Scientist: Which surface does this nanobody cover on its target, a MOSC domain-containing protein from Dermacoccaceae?

The target sequence is: MTMRVVHLAIYPEKGAPGVDLSTVAVEQEGLAGDRRKKAAIHLVTMPDMDQDDPPRANIVVDTAGTDLESLVGQQLQLGTVTLGVTQRPSNCPGIYADVIRPGQVSVGDDIDVTAPDQTD

The starting nanobody is: QVQLVESGGGSVQAGGSLRLSCAASGSTRFLKGMGWFRQAPGKEREGVAALRKSDGSTYYANSVKGRFTVSLDNAKNTVYLQMNSLKPEDTALYYCAAWVSELGLNENLKDPDYWGQGTQVTVSA

Predicted starting complex, target first:
Amino acid sequence: MTMRVVHLAIYPEKGAPGVDLSTVAVEQEGLAGDRRKKAAIHLVTMPDMDQDDPPRANIVVDTAGTDLESLVGQQLQLGTVTLGVTQRPSNCPGIYADVIRPGQVSVGDDIDVTAPDQTD
Amino acid sequence: QVQLVESGGGSVQAGGSLRLSCAASGSTRFLKGMGWFRQAPGKEREGVAALRKSDGSTYYANSVKGRFTVSLDNAKNTVYLQMNSLKPEDTALYYCAAWVSELGLNENLKDPDYWGQGTQVTVSA
Repeated sequence: MTMRVVHLAIYPEKGAPGVDLSTVAVEQEGLAGDRRKKAAIHLVTMPDMDQDDPPRANIVVDTAGTDLESLVGQQLQLGTVTLGVTQRPSNCPGIYADVIRPGQVSVGDDIDVTAPDQTD
Repeated sequence: QVQLVESGGGSVQAGGSLRLSCAASGSTRFLKGMGWFRQAPGKEREGVAALRKSDGSTYYANSVKGRFTVSLDNAKNTVYLQMNSLKPEDTALYYCAAWVSELGLNENLKDPDYWGQGTQVTVSA
């Protein structure tokens, strides 16, 4: 079983509830409609969301046993999008990523870890 | 990160009834629907019934309509399959399934994201 997108959300306004999406365009600066933030995209695991005050994350991932934080420095392919994983957040779980290749992502998309080099 | 465990399978004579249960555990807050598939020996796995959580919509294979009922207990994260008027052709390994997207929750049940290990149902003539 590969890693998979299980939930997508944007947070257009500070302090307001997020907006759940089944599919979303990913632009150079992050998810379409999301507030501009220091990090373009915030990804967390499904267990990270199992708390009273869950993180306001953009993408929730079923890691299939992979440690999400071990992916820092790697690239992720999901839908038509390529993300570059940059760092761990200081004060919340998960990972931050920049957008390498814009595109579209949907709930249910597989997530592949790719080397920086292209293949085929 | 989601586990599905079926129970309630067994043997019954034709015309009898069985009730299957499937408890979901782990990070279940993302599930959009739950349902049942079955696979008889030598046949492909087929969708049997499913329930969409957002509006309670249900979907049934034509071969089980009127005889089987799917239901969900949200508090227990448990889906049930009530099987009445069982026939020998209902004999199969029954699998619980769950979806994180509503795309596969329609009359042609497709692409569940999680599967149980299955529970055997045997209907003797």

Colleague: It covers strand residues including Arg4, Val6, His7, Val60 and Asp62, the helical Met46 and Met49, and loop residues such as Asp50 and Val107, mainly using CDR1 and CDR3. Numbering is sequential along each chain. Every structure and binding outcome here is computed rather than measured.

Scientist: The first round is Ser101Thr+Asn106Ser in CDR3. Ser101 grazes target Val107, while Asn106 has no lasting contact. Does this push affinity up or down?

Colleague: Up, in the prediction, so this becomes the reference, the design we build on and compare against. Thr101 rests against Val107, Ser106 makes no steady contact, and binder Gln1 gains a hydrogen bond to the target's Met46 backbone. Threonine's extra methyl may help, but neither mutation is tested alone.

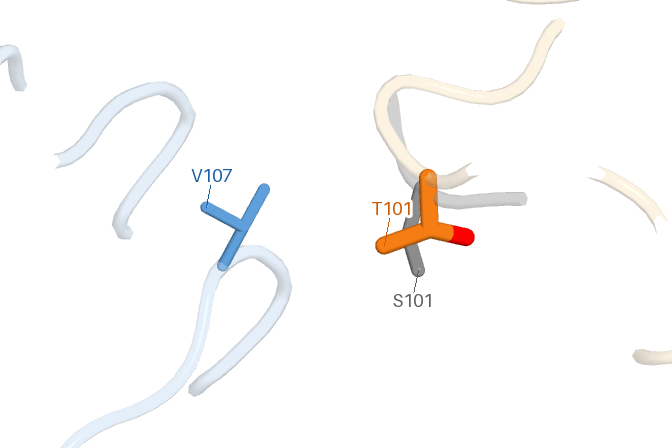
Ser101Thr beside Val107, with the old side chain gray, the new one orange and the target blue. In every panel, a dashed line is a polar contact in that particular model; the text goes by what most predictions agree on, which may be fewer bonds.

Scientist: Next is Phe30Leu+Pro112Glu. Phe30 in CDR1 nestles among target Val6, His7, Met46, Met49 and Val60; Pro112 in CDR3 brushes target Arg4. Is this binder stronger or weaker than the reference?

Colleague: Far weaker, as modelled. No reliable binding arrangement emerges, and the two mutations' effects cannot be separated here.

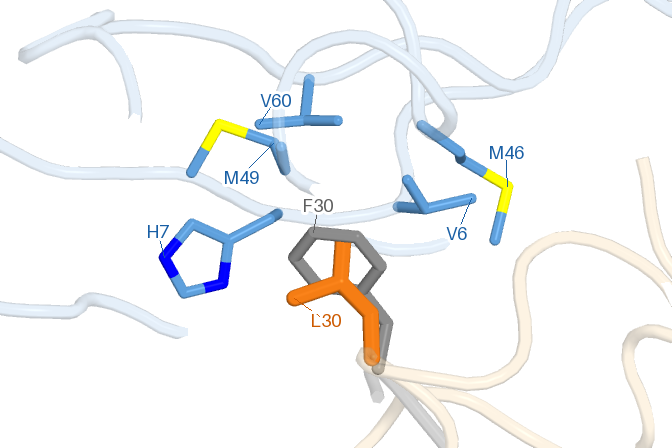
Phe30Leu with target Val6, His7, Met46, Met49 and Val60.

Scientist: Arg29 in CDR1 lies against target Met49 and hydrogen-bonds to its backbone. How would you describe the impact of Arg29Asn on binding?

Colleague: Negative, the prediction suggests. The new contacts are uncertain, but asparagine may be too short to reach that backbone.

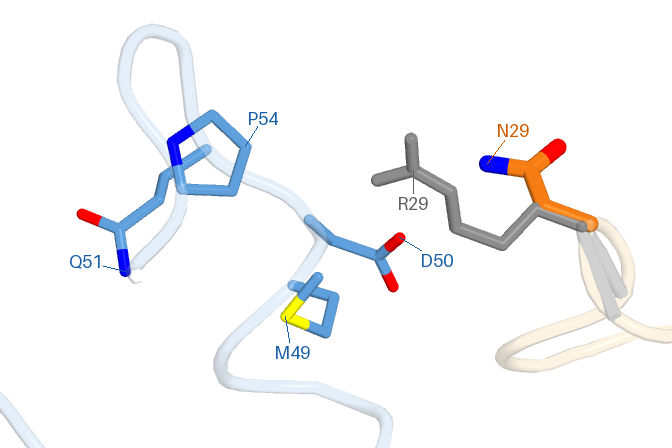
Arg29Asn with target Met49, Asp50, Gln51 and Pro54.

Scientist: Ser27 in CDR1 touches target Met46 and hydrogen-bonds to Asp50, while binder Phe30 occupies its largely hydrophobic patch. Could you help me understand how Ser27Ile+Phe30Tyr affects recognition?

Colleague: Predicted recognition suffers greatly, with no dependable placement. Isoleucine removes a hydrogen-bonding hydroxyl and tyrosine brings one into greasy surroundings; either could be responsible.

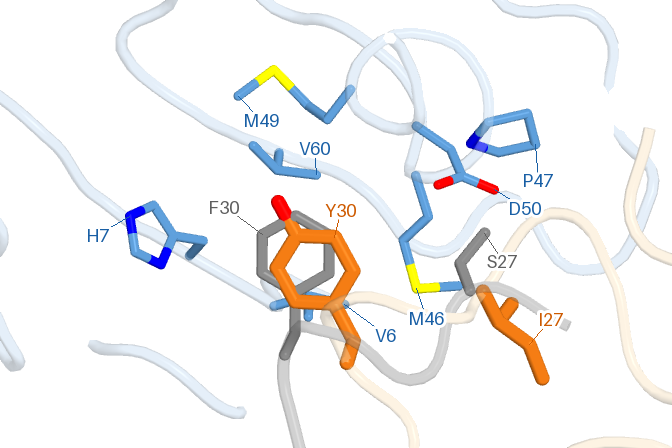
Ser27Ile+Phe30Tyr with target Val6, His7, Met46, Pro47, Met49, Asp50 and Val60.

Scientist: Does Phe30Leu alone, replacing the ring that meets target Met46, Met49 and their neighbours, sacrifice binding strength?

Colleague: Yes, a great deal of predicted strength, even with binder Pro112 intact. The pose is unresolved. Leucine is hydrophobic too, so the ring's size and flat shape probably matter.

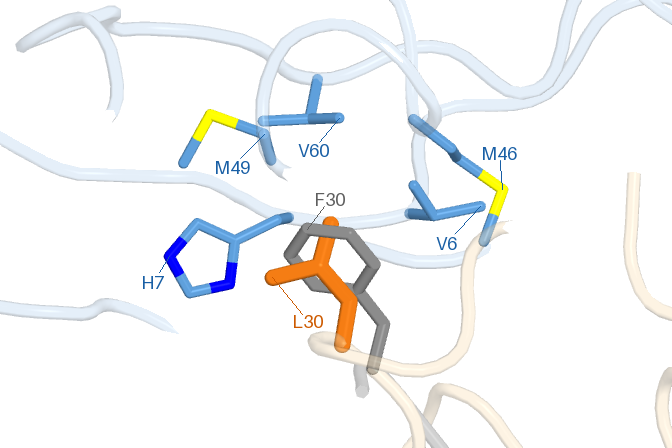
Phe30Leu among target Val6, His7, Met46, Met49 and Val60.

Scientist: Arg29Trp changes the residue bonded to the target's Met49 backbone. In your opinion, does affinity go up or down?

Colleague: Sharply down, by the computation, and the binder's position is unclear. Tryptophan offers bulk, but probably cannot reproduce arginine's flexible reach and hydrogen-bond geometry.

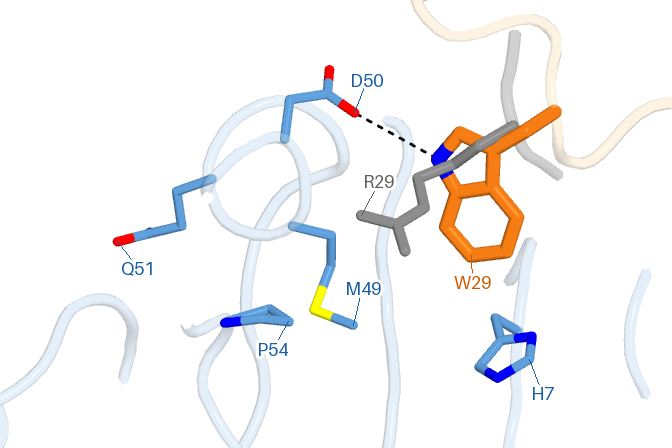
Arg29Trp with target His7, Met49, Asp50, Gln51 and Pro54.

Scientist: Phe30Ser puts serine where the ring contacts target Val6, Val60 and the rest of that patch. Which describes it better, stronger or weaker?

Colleague: A much weaker binder is expected. Its contacts cannot be assigned, though a small polar side chain would presumably leave the patch unfilled.

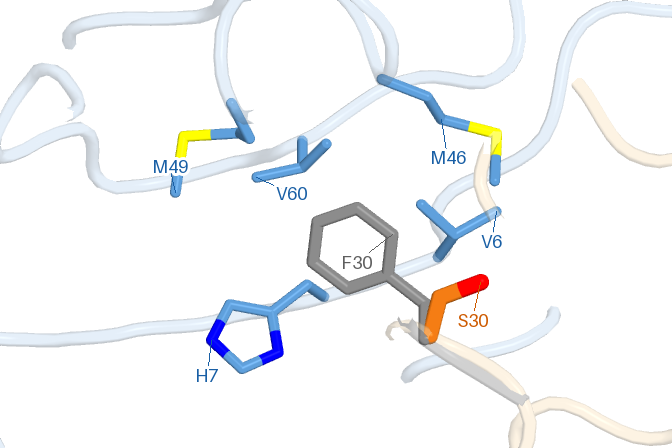
Phe30Ser, laid onto the earlier design's pose, with target Val6, His7, Met46, Met49 and Val60.

Scientist: Ser27Ala alters the serine that meets target Met46 and Asp50. What is its impact on binding?

Colleague: Strongly negative, according to the model, with no trustworthy pose. Alanine lacks only serine's hydroxyl, which suggests the hydrogen bond to Asp50 is important.

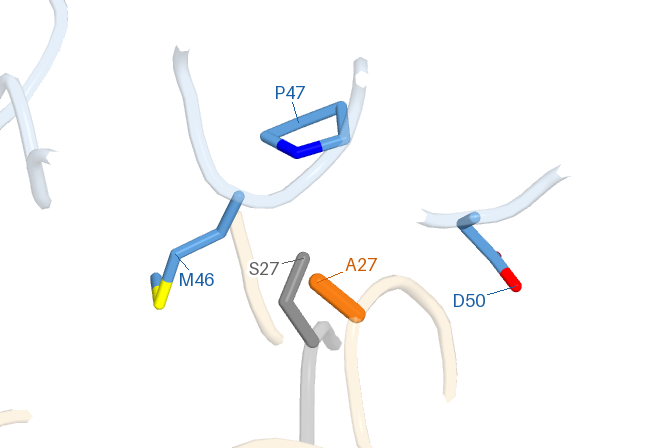
Ser27Ala with target Met46, Pro47 and Asp50.

Scientist: Binder Thr101 leans on target Val107. I wonder what Thr101Gly does to recognition.

Colleague: Recognition is predicted to suffer, and the placement becomes doubtful. Glycine has no side chain to offer the valine and may also loosen CDR3.

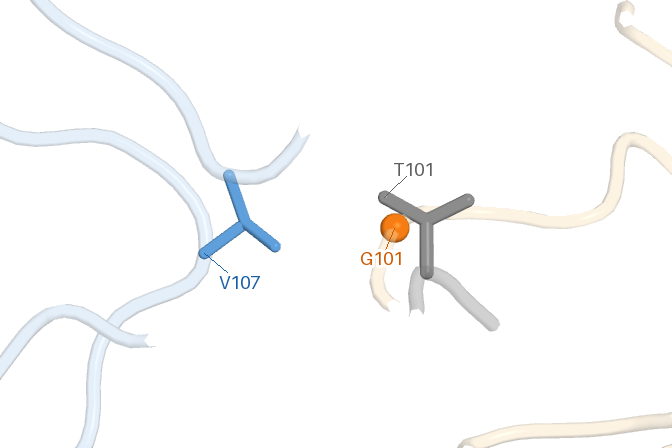
Thr101Gly beside target Val107.

Scientist: Does Thr101Phe, at that same contact with target Val107, sacrifice strength?

Colleague: Yes, modelled strength falls. There is no reliable arrangement to inspect, but a rigid aromatic ring may fit this spot poorly.

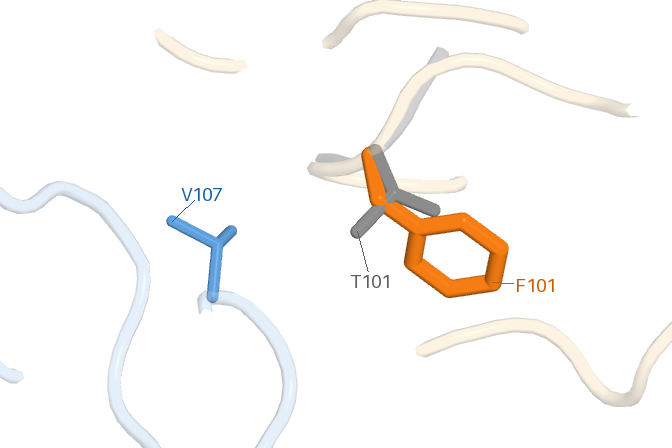
Thr101Phe beside target Val107.

Scientist: This round is Arg29Asn+Asp113Asn. Arg29 holds target Met49, while Asp113 in CDR3 lies against target Arg4, forming a salt bridge and a backbone hydrogen bond. Is affinity pushed up or down?

Colleague: Down, the model says, leaving the contacts uncertain. Asparagine cannot form the salt bridge, but Arg29Asn already loses by itself, so this says little about position 113.

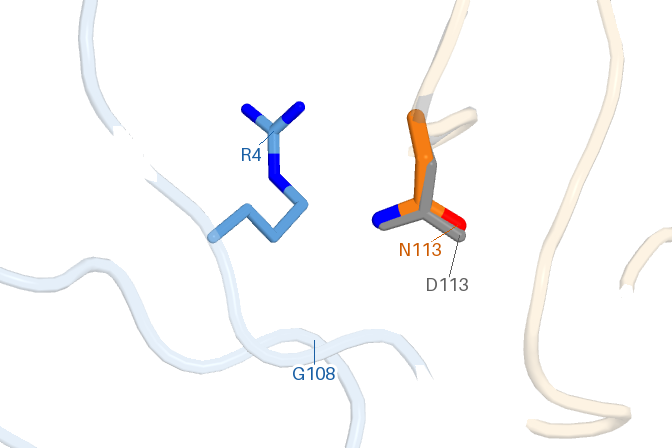
Asp113Asn with target Arg4 and Gly108.

Scientist: Now Phe30Asn+Tyr114Arg. Phe30 sits in the target's valine and methionine patch; Tyr114 in CDR3 touches and hydrogen-bonds to target Asp62. Stronger than the reference, or weaker?

Colleague: Far weaker in the prediction, with no settled pose. Arginine could in principle pair with Asp62, but losing the Phe30 ring may be enough to explain the result. The effect of Tyr114Arg itself is unknown.

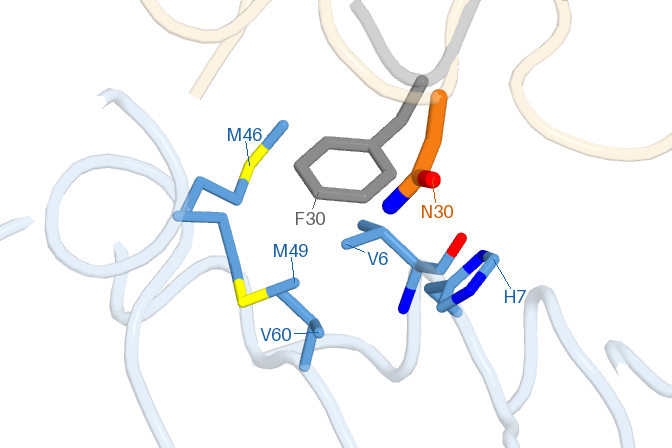
Phe30Asn, laid onto the earlier design's pose, with target Val6, His7, Met46, Met49 and Val60.

Scientist: Asp113Phe replaces the aspartate salt-bridged to target Arg4. How would you describe its impact?

Colleague: Strongly positive for predicted binding, and this becomes the reference. Phe113 keeps the backbone hydrogen bond and contact with Arg4, and also spreads over target Val5, Val6 and Gly108. Covering that strand surface probably outweighs the salt bridge, since charge pairs near water often contribute little.

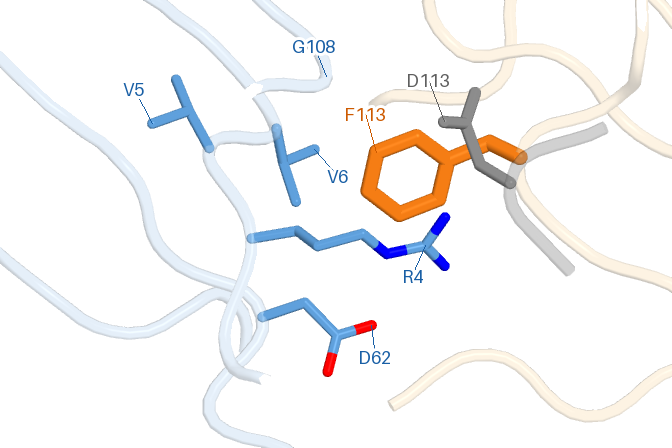
Asp113Phe with target Arg4, Val5, Val6, Asp62 and Gly108.

Scientist: Help me understand Thr101Leu, again at the contact with target Val107. How does recognition respond?

Colleague: Computed recognition improves, making this the reference. Leu101 retains Val107 and also reaches target Ser22. Given the glycine and phenylalanine results, a medium-sized aliphatic chain seems to supply reach without a ring's awkward bulk.

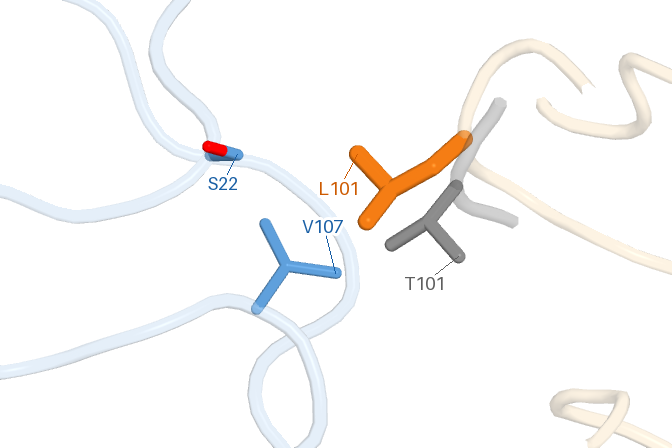
Thr101Leu with target Ser22 and Val107.

Scientist: Binder Phe30 still contacts target Val6, His7, Met46, Met49 and Val60. Does Phe30Lys sacrifice strength?

Colleague: Yes, the predicted loss is large, so the reference stands. The variant cannot be placed with confidence; lysine removes the ring and would probably bring a charge into mostly nonpolar surroundings.

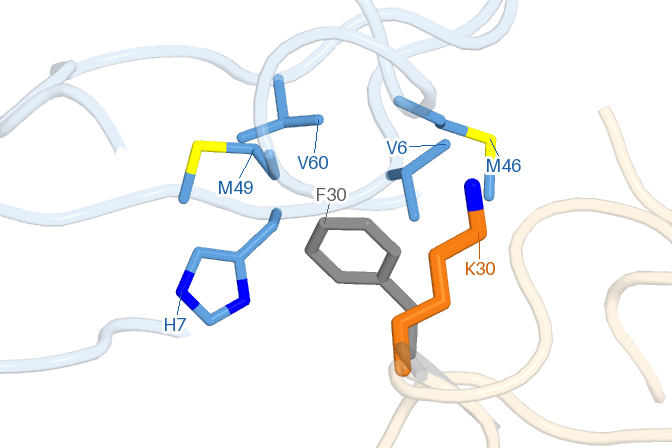
Phe30Lys, laid onto the earlier design's pose, with target Val6, His7, Met46, Met49 and Val60.

Scientist: Which design comes out best overall?

Colleague: The one carrying Ser101Leu+Asn106Ser+Asp113Phe. It is predicted to bind far better than the start, with a confidently modelled interface.

Its sequence is: QVQLVESGGGSVQAGGSLRLSCAASGSTRFLKGMGWFRQAPGKEREGVAALRKSDGSTYYANSVKGRFTVSLDNAKNTVYLQMNSLKPEDTALYYCAAWVLELGLSENLKDPFYWGQGTQVTVSA

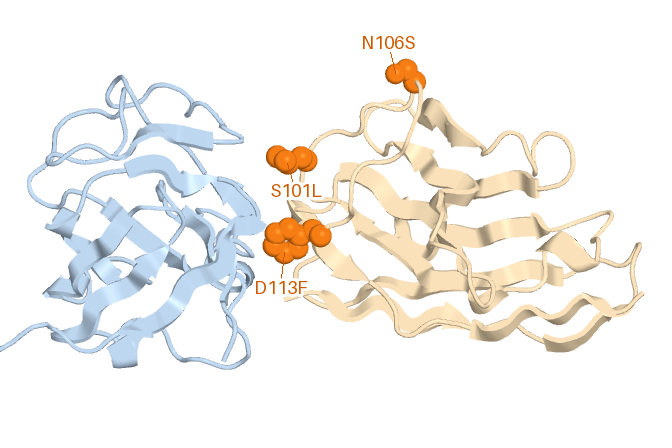
The final complex, with the target pale blue, the binder pale orange and side chains that differ from the start as orange spheres.

Scientist: So what does this target want from a binder?

Colleague: In CDR1, the predictions favor keeping Ser27 for its hydroxyl toward target Asp50, Arg29 for its long reach to the target's Met49 backbone, and Phe30 for its ring against target Val6, His7, Met46, Met49 and Val60.

In CDR3, they favor added hydrophobic contact: aliphatic Leu101 against target Ser22 and Val107, and aromatic Phe113 across target Arg4, Val5, Val6 and Gly108. Binder Val100 also touches target Val6, and binder Gln1 and Tyr114 meet target Asp62, though no round isolates their contributions or that of binder Ser106.

They argue against removing the hydroxyl at 27, putting a short amide or bulky ring at 29, using aliphatic, polar or charged replacements at 30, and choosing glycine or phenylalanine at 101. Extra hydrophobic bulk appears to help only where its shape suits the surface.